# Nanobody design against hydroxymethylpyrimidine kinase

The target is hydroxymethylpyrimidine kinase from Pseudomonadota: MAVKRVLVIAGSDPSGGAGIARDVATLAAIGVEAAPVITAITAQTHERFAGFEAVRPEMVRAQIDAALVSGGIGAVKIGMLATAEIAAQVSEALANCERLPVVLDPVLASSSGGTLLDEEGRQVLRERLLPRVFLLTPNLGETAILTGMPAAPTAAGAKAQAERLHALGCRRVLVKDGHGSGEQSSDLLYVEGEQSVAFSAPRRSGSARGTGCTLSSAIAGQLARGMALEDAIRAARAQVLARLQAVAP

The starting nanobody, numbered sequentially along its chain, is: QVQLAESGGGLVQAGGSLRLSCAASGRTSSIVAMGWFRQAPGKERDFVAGIVLSSGSTYYADSVKGRFTITRDNYKNTLYLQMDSLKPEDTAVYYCKGVTQEPGVLGLVDVWGQGTLVTVSS

The two are predicted to dock like this:
Amino acid sequence: MAVKRVLVIAGSDPSGGAGIARDVATLAAIGVEAAPVITAITAQTHERFAGFEAVRPEMVRAQIDAALVSGGIGAVKIGMLATAEIAAQVSEALANCERLPVVLDPVLASSSGGTLLDEEGRQVLRERLLPRVFLLTPNLGETAILTGMPAAPTAAGAKAQAERLHALGCRRVLVKDGHGSGEQSSDLLYVEGEQSVAFSAPRRSGSARGTGCTLSSAIAGQLARGMALEDAIRAARAQVLARLQAVAP
Amino acid sequence: QVQLAESGGGLVQAGGSLRLSCAASGRTSSIVAMGWFRQAPGKERDFVAGIVLSSGSTYYADSVKGRFTITRDNYKNTLYLQMDSLKPEDTAVYYCKGVTQEPGVLGLVDVWGQGTLVTVSS
């Protein structure tokens, strides 16, 4: 059978550091094709977010439907949703695709400080998308926004937020950098009803925009190839490390 | 398991019409999208038309838009392709495809029919 594909639902980022182009590049590096669905056109650099123009919700739905008709979709990666109406259309399009694993990167604000999904959109995400996803990949700040509760920058704080997210219907949560600070950086996987799993590495001083997009896209890509979740996370983390090394001076 | 069986192919003169059918059986509630593809000799299998079951949205290749119409009879679980104003370049084996879900398998699975030959003579 032909090459596996990931349905990538995200905004464009002209800097190339994040967004749908980064997702496509991440998937291509592991031999997985993307079916890109553009939700918004952003105007940003690595340092500044100037704004975005959302795609009409019916056109977002049309892109998803076209990809579904084409076939070969093994997983979904969701990033920037831009609006409540787009979030609702994405939820509706995926409602009858229960076997399709959805990796949701909850893109709520840009790294340069701009709002990427307002409170109305965040509410649609909580109510309609969280119960449907296979894996949520928030950082601690994103957990605080989604739950409405502050997150202590500790493993205990990450666990408390994961439990709140489980109550919102999200069974699998990978809390990125759940330690917060220190010499070790850990991503913490919480699956409802199971013991947590830590993925640790020495904290890196370098930063590149889009490591969250790279991690989530790579996980979705490995799931589309049939890899089990823990192994998919390990492989995706290795790919993020390789990107950080490639952009370091 | 979903099974697809095409029918309705044959020989037709240019300008004529033909209607293809694709009967779906088995776990038909698992189908999320269906479509028609075609393969001319020595060519790759090309998309012709598709329909998403949840929205009813239809899609067509540019080469057939305005001439071909895809429809579905939900009661009979049958997909149709009405082909009007046929041209010699429409000559191909036409395949029905279902995009489905299987219990215990993550992701979507493509299921294909065996194909039906359409020959358009000039």

All structures and binding effects described here are predicted by computation, not measured.

## Design 1

Problem: Describe the effect of p.Gly104Leu + p.Gly107Asn on the starting nanobody's predicted affinity.

Solution: Predicted affinity falls sharply, so the starting design remains the parent. In its CDR3, Gly104 grazes target Arg99, and Gly107 forms a backbone-to-backbone hydrogen bond with that residue. The variant cannot be placed reliably on the target. Glycine permits tight turns and close approaches, which this loop may need.

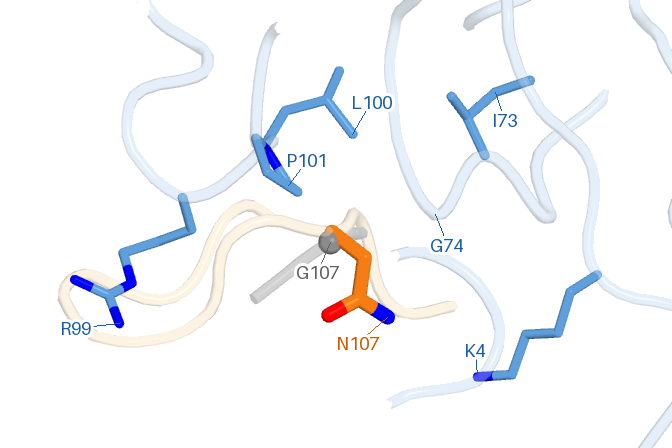
Position 107 before (gray) and after (orange) p.Gly107Asn, overlaid on the parent's pose, with target Lys4, Ile73 and Arg99 in blue. These views use one predicted model apiece and draw its polar contacts as dashes; some don't hold up in repeat predictions, and the text doesn't count them.

## Design 2

Problem: Briefly, what does p.Val52Leu + p.Gln101Ala do to binding?

Solution: It greatly impairs predicted binding. The parent's Val52, in CDR2, rests against target Asp65, while its Gln101, in CDR3, hydrogen-bonds to the backbone of target Asn96, Glu98 and Arg99. Alanine cannot supply those side-chain bonds, a plausible cause, although the variant's binding mode is uncertain and Leu52 may contribute.

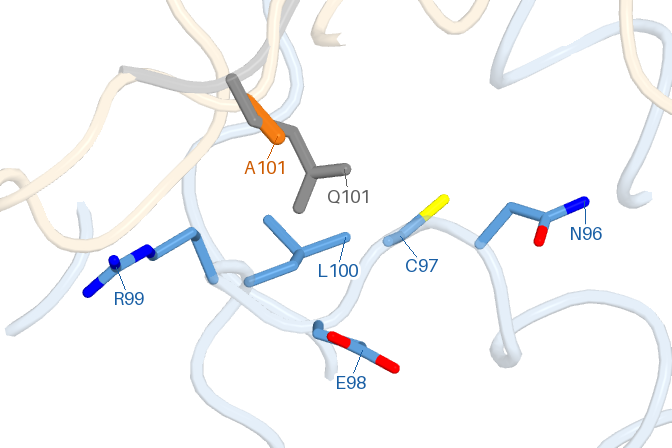
The p.Gln101Ala change beside target Asn96, Cys97, Glu98 and Arg99.

## Design 3

Problem: Is p.Ser55Ala + p.Val105Trp a help, a hindrance or neither?

Solution: A large hindrance to predicted binding. The parent's Ser55, in CDR2, hydrogen-bonds to target Asp65, and the backbone of its Val105, in CDR3, bonds to target Arg99. Both bonds give way to glancing contacts. Alanine has no hydroxyl to offer the carboxylate, and bulky tryptophan may shift CDR3.

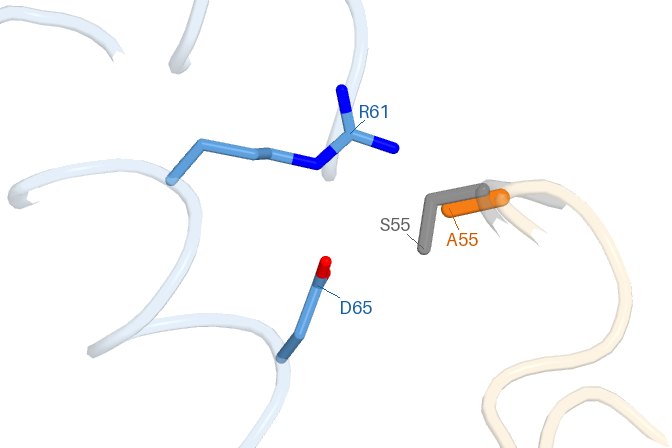
The p.Ser55Ala change near target Arg61 and Asp65.

## Design 4

Problem: Is p.Ser55Thr + p.Asp110Asn a gain or a loss for binding?

Solution: A large predicted loss. In CDR3, Asn110 preserves the hydrogen bond to the backbone of target Gly72, and binder Val99 gains contact with target Gly71. Binder Thr55, however, loses the bond to target Asp65 despite having a hydroxyl. Its extra methyl group may keep that hydroxyl from pointing toward the carboxylate.

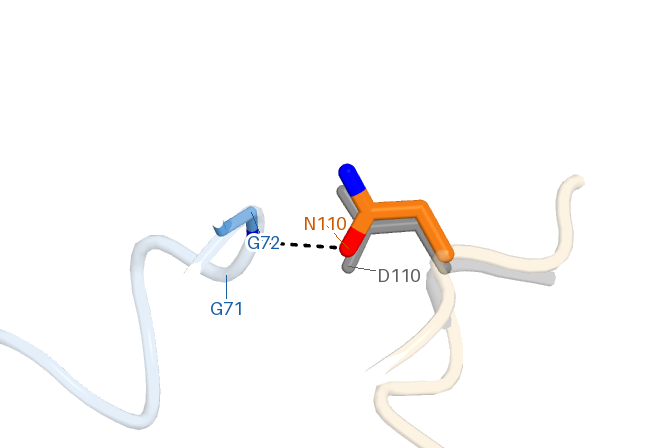
The p.Asp110Asn change beside target Gly71 and Gly72.

## Design 5

Problem: True or false: with p.Ser57Ala + p.Val99Phe + p.Glu102Arg, predicted binding is weaker than the parent's.

Solution: True, it is predicted to be much weaker. The parent's Ser57, in CDR2, hydrogen-bonds to target Asp65. In CDR3, Val99 skims target Leu68, Val69 and Gly71, and Glu102 skims target Arg99. No dependable arrangement emerges for the variant, so a missing hydroxyl, a crowded ring and repulsion between arginines are only possible explanations.

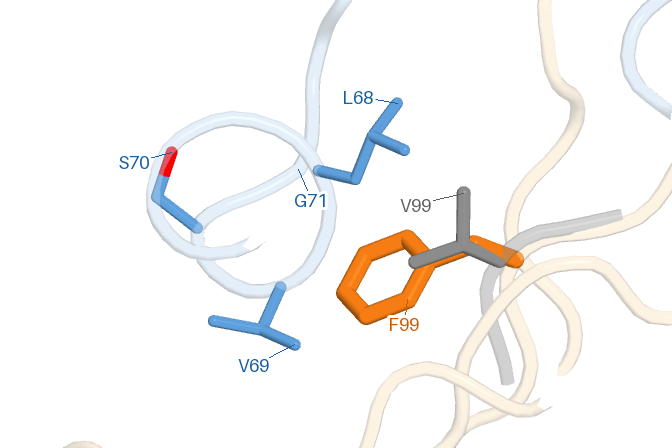
The p.Val99Phe change near target Leu68, Val69, Ser70 and Gly71.

## Design 6

Problem: Does p.Ser54Gln + p.Tyr59Met reduce binding to the target?

Solution: No, it increases predicted binding, and this design becomes the parent. Both changes lie in CDR2. Where Ser54 hydrogen-bonds to target Arg61, the longer Gln54 reaches the backbone of target Glu92. Met59 gives up tyrosine's bond to the backbone of target Ala62 but still lies against target Asp65, Ala66 and Val69. Binder Val99 also settles against target Gly71. Longer reach and flexible packing along the helix may both help.

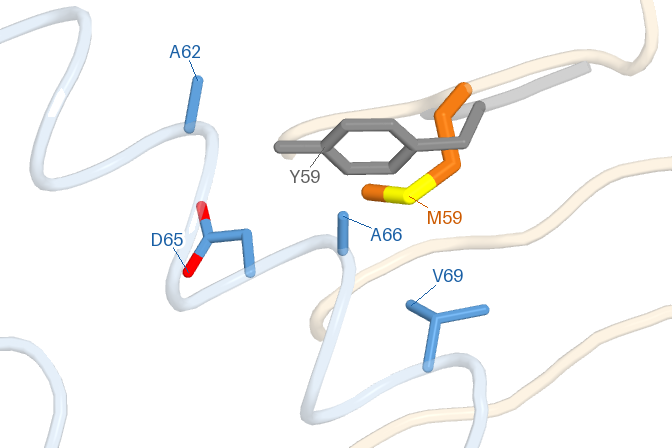
The p.Tyr59Met change beside target Ala62, Asp65, Ala66 and Val69.

## Design 7

Problem: Describe how predicted affinity responds to p.Glu102Trp + p.Gly107Asn.

Solution: Predicted affinity drops steeply. In CDR3, Trp102 only brushes target Arg99, as glutamate does. Asn107 loses glycine's backbone bond to Arg99, instead touching target Gly74 and bonding to the backbone of target Ala224. Binder Val105 and Leu108 lose backbone bonds to target Arg99 and Lys4 respectively, and binder Gln101 stops packing against Arg99. A side chain at 107 may be displacing the loop.

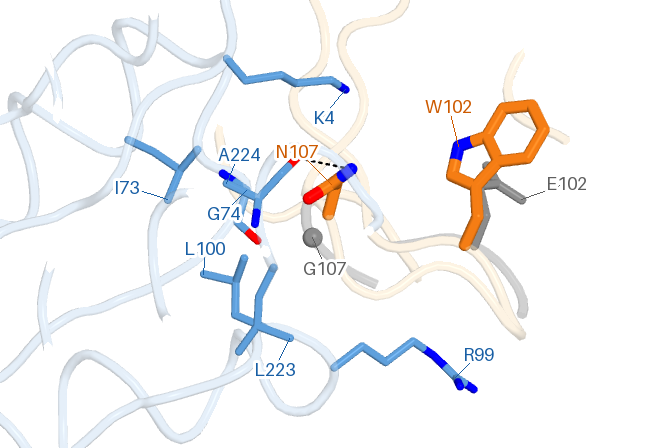
The p.Glu102Trp + p.Gly107Asn changes with target Lys4, Gly74, Arg99 and Ala224.

## Design 8

Problem: In brief, how does p.Ala33Glu + p.Gly50Ser affect binding?

Solution: It severely impairs predicted binding. The parent's Ala33, in CDR1, sits against target Val69, which Gly50 in CDR2 just reaches. The modelled complex of the variant is unreliable, but larger, polar side chains, especially a charged one, probably suit this hydrophobic spot poorly.

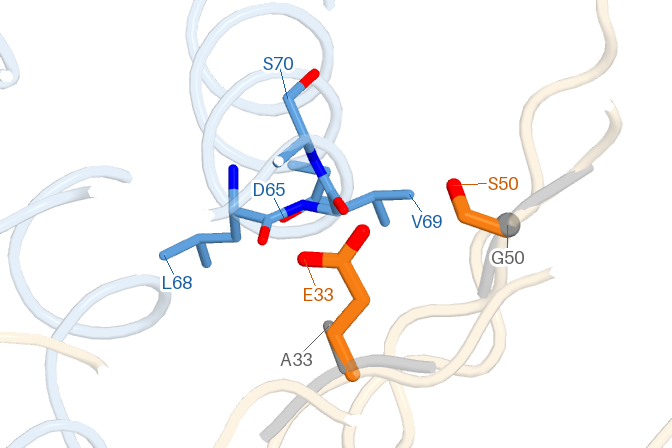
The p.Ala33Glu + p.Gly50Ser changes overlaid on the parent's pose, near target Leu68 and Val69.

## Design 9

Problem: What is your verdict on p.Ile51Thr + p.Ser57Asn: help, hindrance or neither?

Solution: Neither, really. Predicted binding is about the same, and the parent stays. In CDR2, position 51 remains in marginal contact with target Val69, and Asn57 keeps the hydrogen bond to target Asp65, suggesting that an amide can stand in for the hydroxyl. Packing is lost there and between binder Val99 and target Gly71, at no evident net cost.

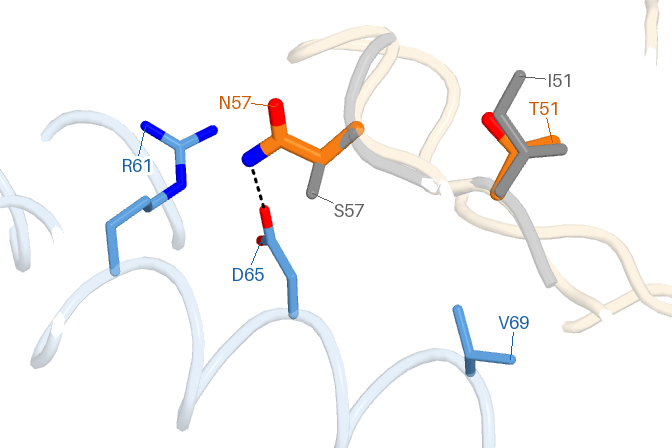
The p.Ile51Thr + p.Ser57Asn changes near target Arg61, Asp65 and Val69.

## Design 10

Problem: Would you call p.Gln101Arg + p.Val105Thr + p.Leu106Pro a gain or a loss?

Solution: A heavy loss in predicted binding. In the parent's CDR3, Gln101 bonds to the target backbone around Glu98, Val105 bonds to target Arg99, and Leu106 leans on target Pro101. The variant has no trustworthy placement. Arginine may not reproduce glutamine's bonding geometry, and proline may distort the loop.

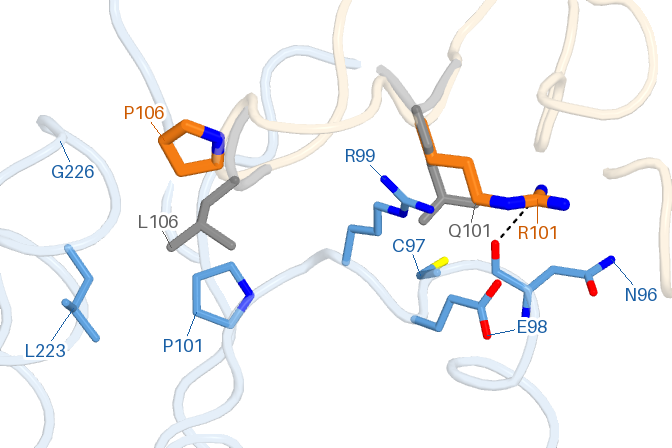
The p.Gln101Arg + p.Leu106Pro changes with target Asn96, Glu98, Arg99 and Pro101.

## Design 11

Problem: True or false: p.Ser57His + p.Val99Ile + p.Gly107Arg lowers predicted affinity.

Solution: True, predicted affinity is far lower. Binder His57 still bonds to target Asp65, and binder Ile99 still contacts target Gly71. In CDR3, Arg107 meets target Gly74 but loses the backbone bond to target Arg99. Binder Lys97, Val105 and Leu108 also lose hydrogen bonds, and binder Arg27 comes close to the like-charged Arg99. The resemblance to design 7 suggests that replacing Gly107 disturbs the loop.

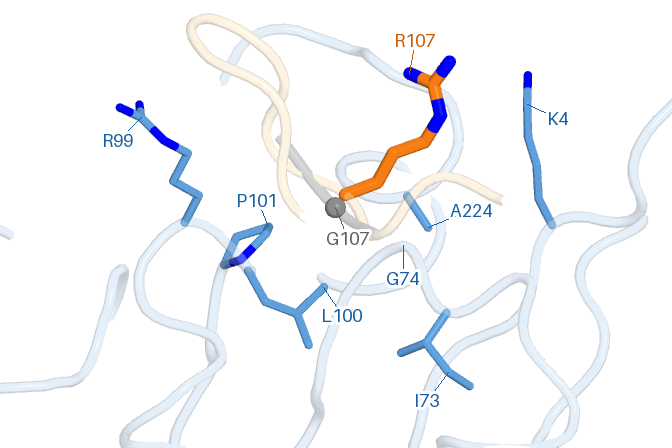
The p.Gly107Arg change near target Lys4, Gly74 and Arg99.

## Design 12

Problem: Does p.Ser30Gly + p.Leu106Trp weaken binding?

Solution: No, it strengthens predicted binding, and both changes carry forward. In CDR3, Leu106 contacts target Pro101, whereas Trp106 spreads across target Arg99, Pro101 and Phe134. Position 30, in CDR1, makes no lasting contact before or after, so the broad aromatic ring is the likelier contributor, though it is not tested alone. The gain comes even though binder Ser57 loses its bond to target Asp65.

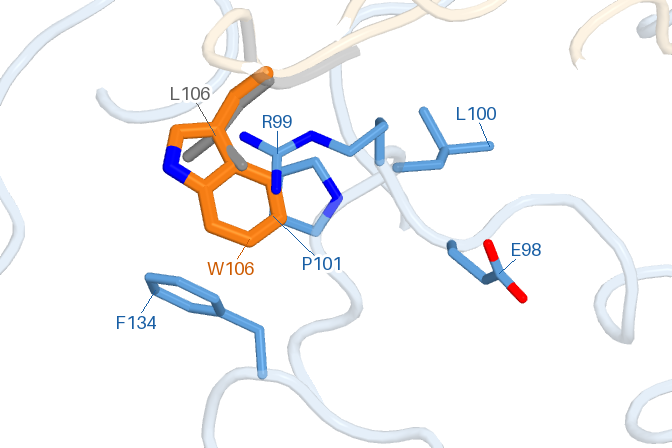
The p.Leu106Trp change beside target Arg99, Pro101 and Phe134.

## Design 13

Problem: Describe what p.Leu53Phe + p.Gln54Tyr + p.Val105Ile does to predicted affinity.

Solution: Predicted affinity rises, making this the new parent. In CDR2, Gln54 hydrogen-bonds to target Arg61 and the backbone of target Glu92. Tyr54 instead bonds to target Asp65 and lies against Asp65, Leu68, Glu92 and Ala93, spanning two helical stretches of the target. Binder Ser57 regains its Asp65 bond. Binder position 53 still has no steady contact, and Ile105 keeps its backbone bond to target Arg99. Tyrosine's combination of packing and bonding is the likeliest explanation, although the changes are not separated.

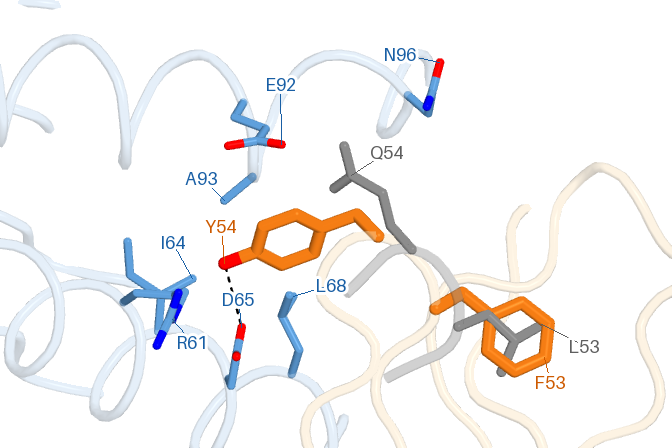
The p.Leu53Phe + p.Gln54Tyr changes with target Asp65, Leu68, Glu92 and Ala93.

## Design 14

Problem: Briefly, what does p.Ser55Asn + p.Gly107Ala mean for binding?

Solution: It impairs predicted binding. Binder Asn55 keeps the bond to target Asp65, while binder Ala107 keeps the backbone bond to target Arg99 and adds contact with target Lys4. Binder Asp110 gains contacts with target Gly71 and Gly72. However, binder Ile105 loses its Arg99 bond, and binder Ser57 its packing against Asp65. Even a methyl group at 107 may nudge CDR3, though Asn55 could share responsibility.

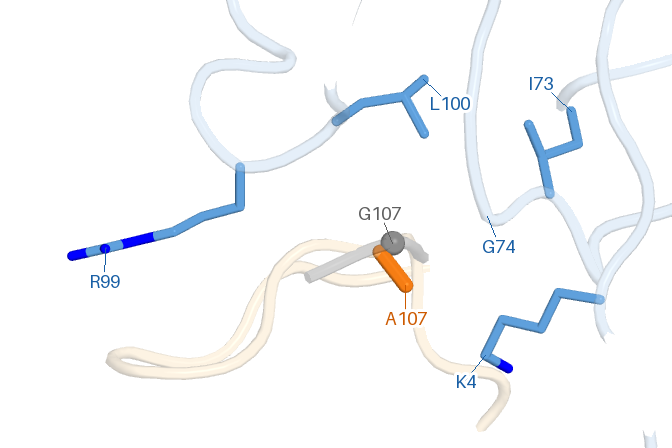
The p.Gly107Ala change near target Lys4, Ile73 and Arg99.

## Design 15

Problem: Does p.Val32Leu + p.Ile105Trp help binding, hinder it or do neither?

Solution: It hinders predicted binding, so the parent stays. In CDR1, Leu32 keeps contact with target Cys97 and adds target Asn96. In CDR3, Trp105 retains the backbone bond to target Arg99, and Asp110 gains contacts with target Gly71 and Gly72. Binder Tyr54 loses its packing against target Leu68, which may matter, but the contacts do not clearly explain the result.

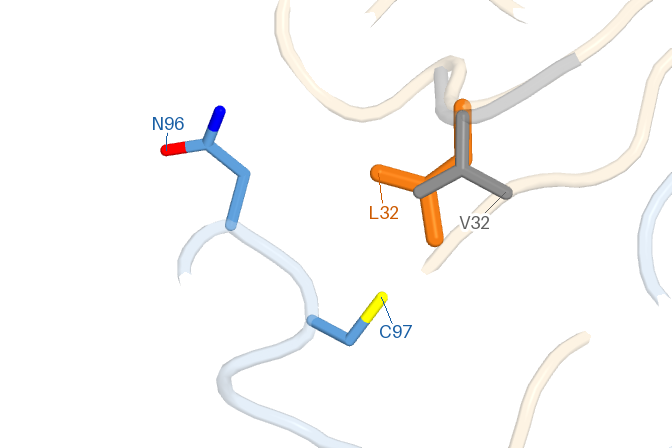
The p.Val32Leu change beside target Asn96 and Cys97.

## What the target wants

Design 13 is the best overall, with far better predicted binding than the start. It carries p.Ser30Gly + p.Leu53Phe + p.Ser54Tyr + p.Tyr59Met + p.Val105Ile + p.Leu106Trp.

Its sequence is: QVQLAESGGGLVQAGGSLRLSCAASGRTSGIVAMGWFRQAPGKERDFVAGIVFYSGSTMYADSVKGRFTITRDNYKNTLYLQMDSLKPEDTAVYYCKGVTQEPGIWGLVDVWGQGTLVTVSS

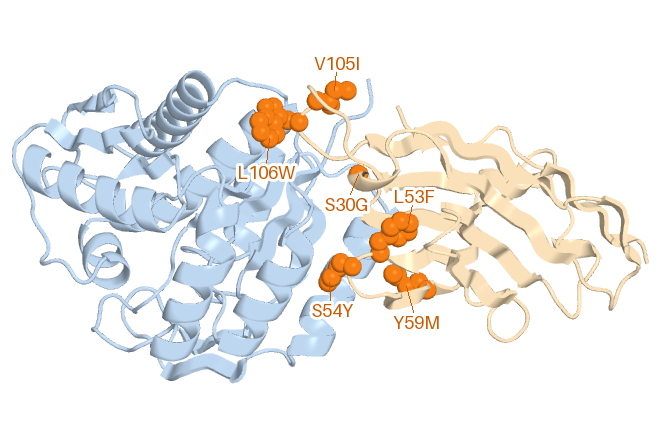
The final complex, with the target pale blue, the binder pale orange and side chains that differ from the start as orange spheres.

Along the target's helices, the predictions favor hydrogen-bond donors around Asp65: binder Tyr54, Ser55 and Ser57, with asparagine apparently tolerated at 57. Tyr54 also supplies broad packing. Target Val69 suits nonpolar partners, here binder Ala33, Phe47 and Met59.

Along the target's loops, they favor a CDR3 that bonds to the target backbone through Lys97, Gln101, Gly107 and Leu108, with a large aromatic side chain at 106 covering target Pro101 and Phe134. Valine or isoleucine suits binder position 105.

The predictions disfavor designs that replace binder Gly107, Gln101 or Ser55, or that put a charge at 33, tryptophan at 105 or proline at 106. Because every design combines changes, these preferences for individual positions remain inferences.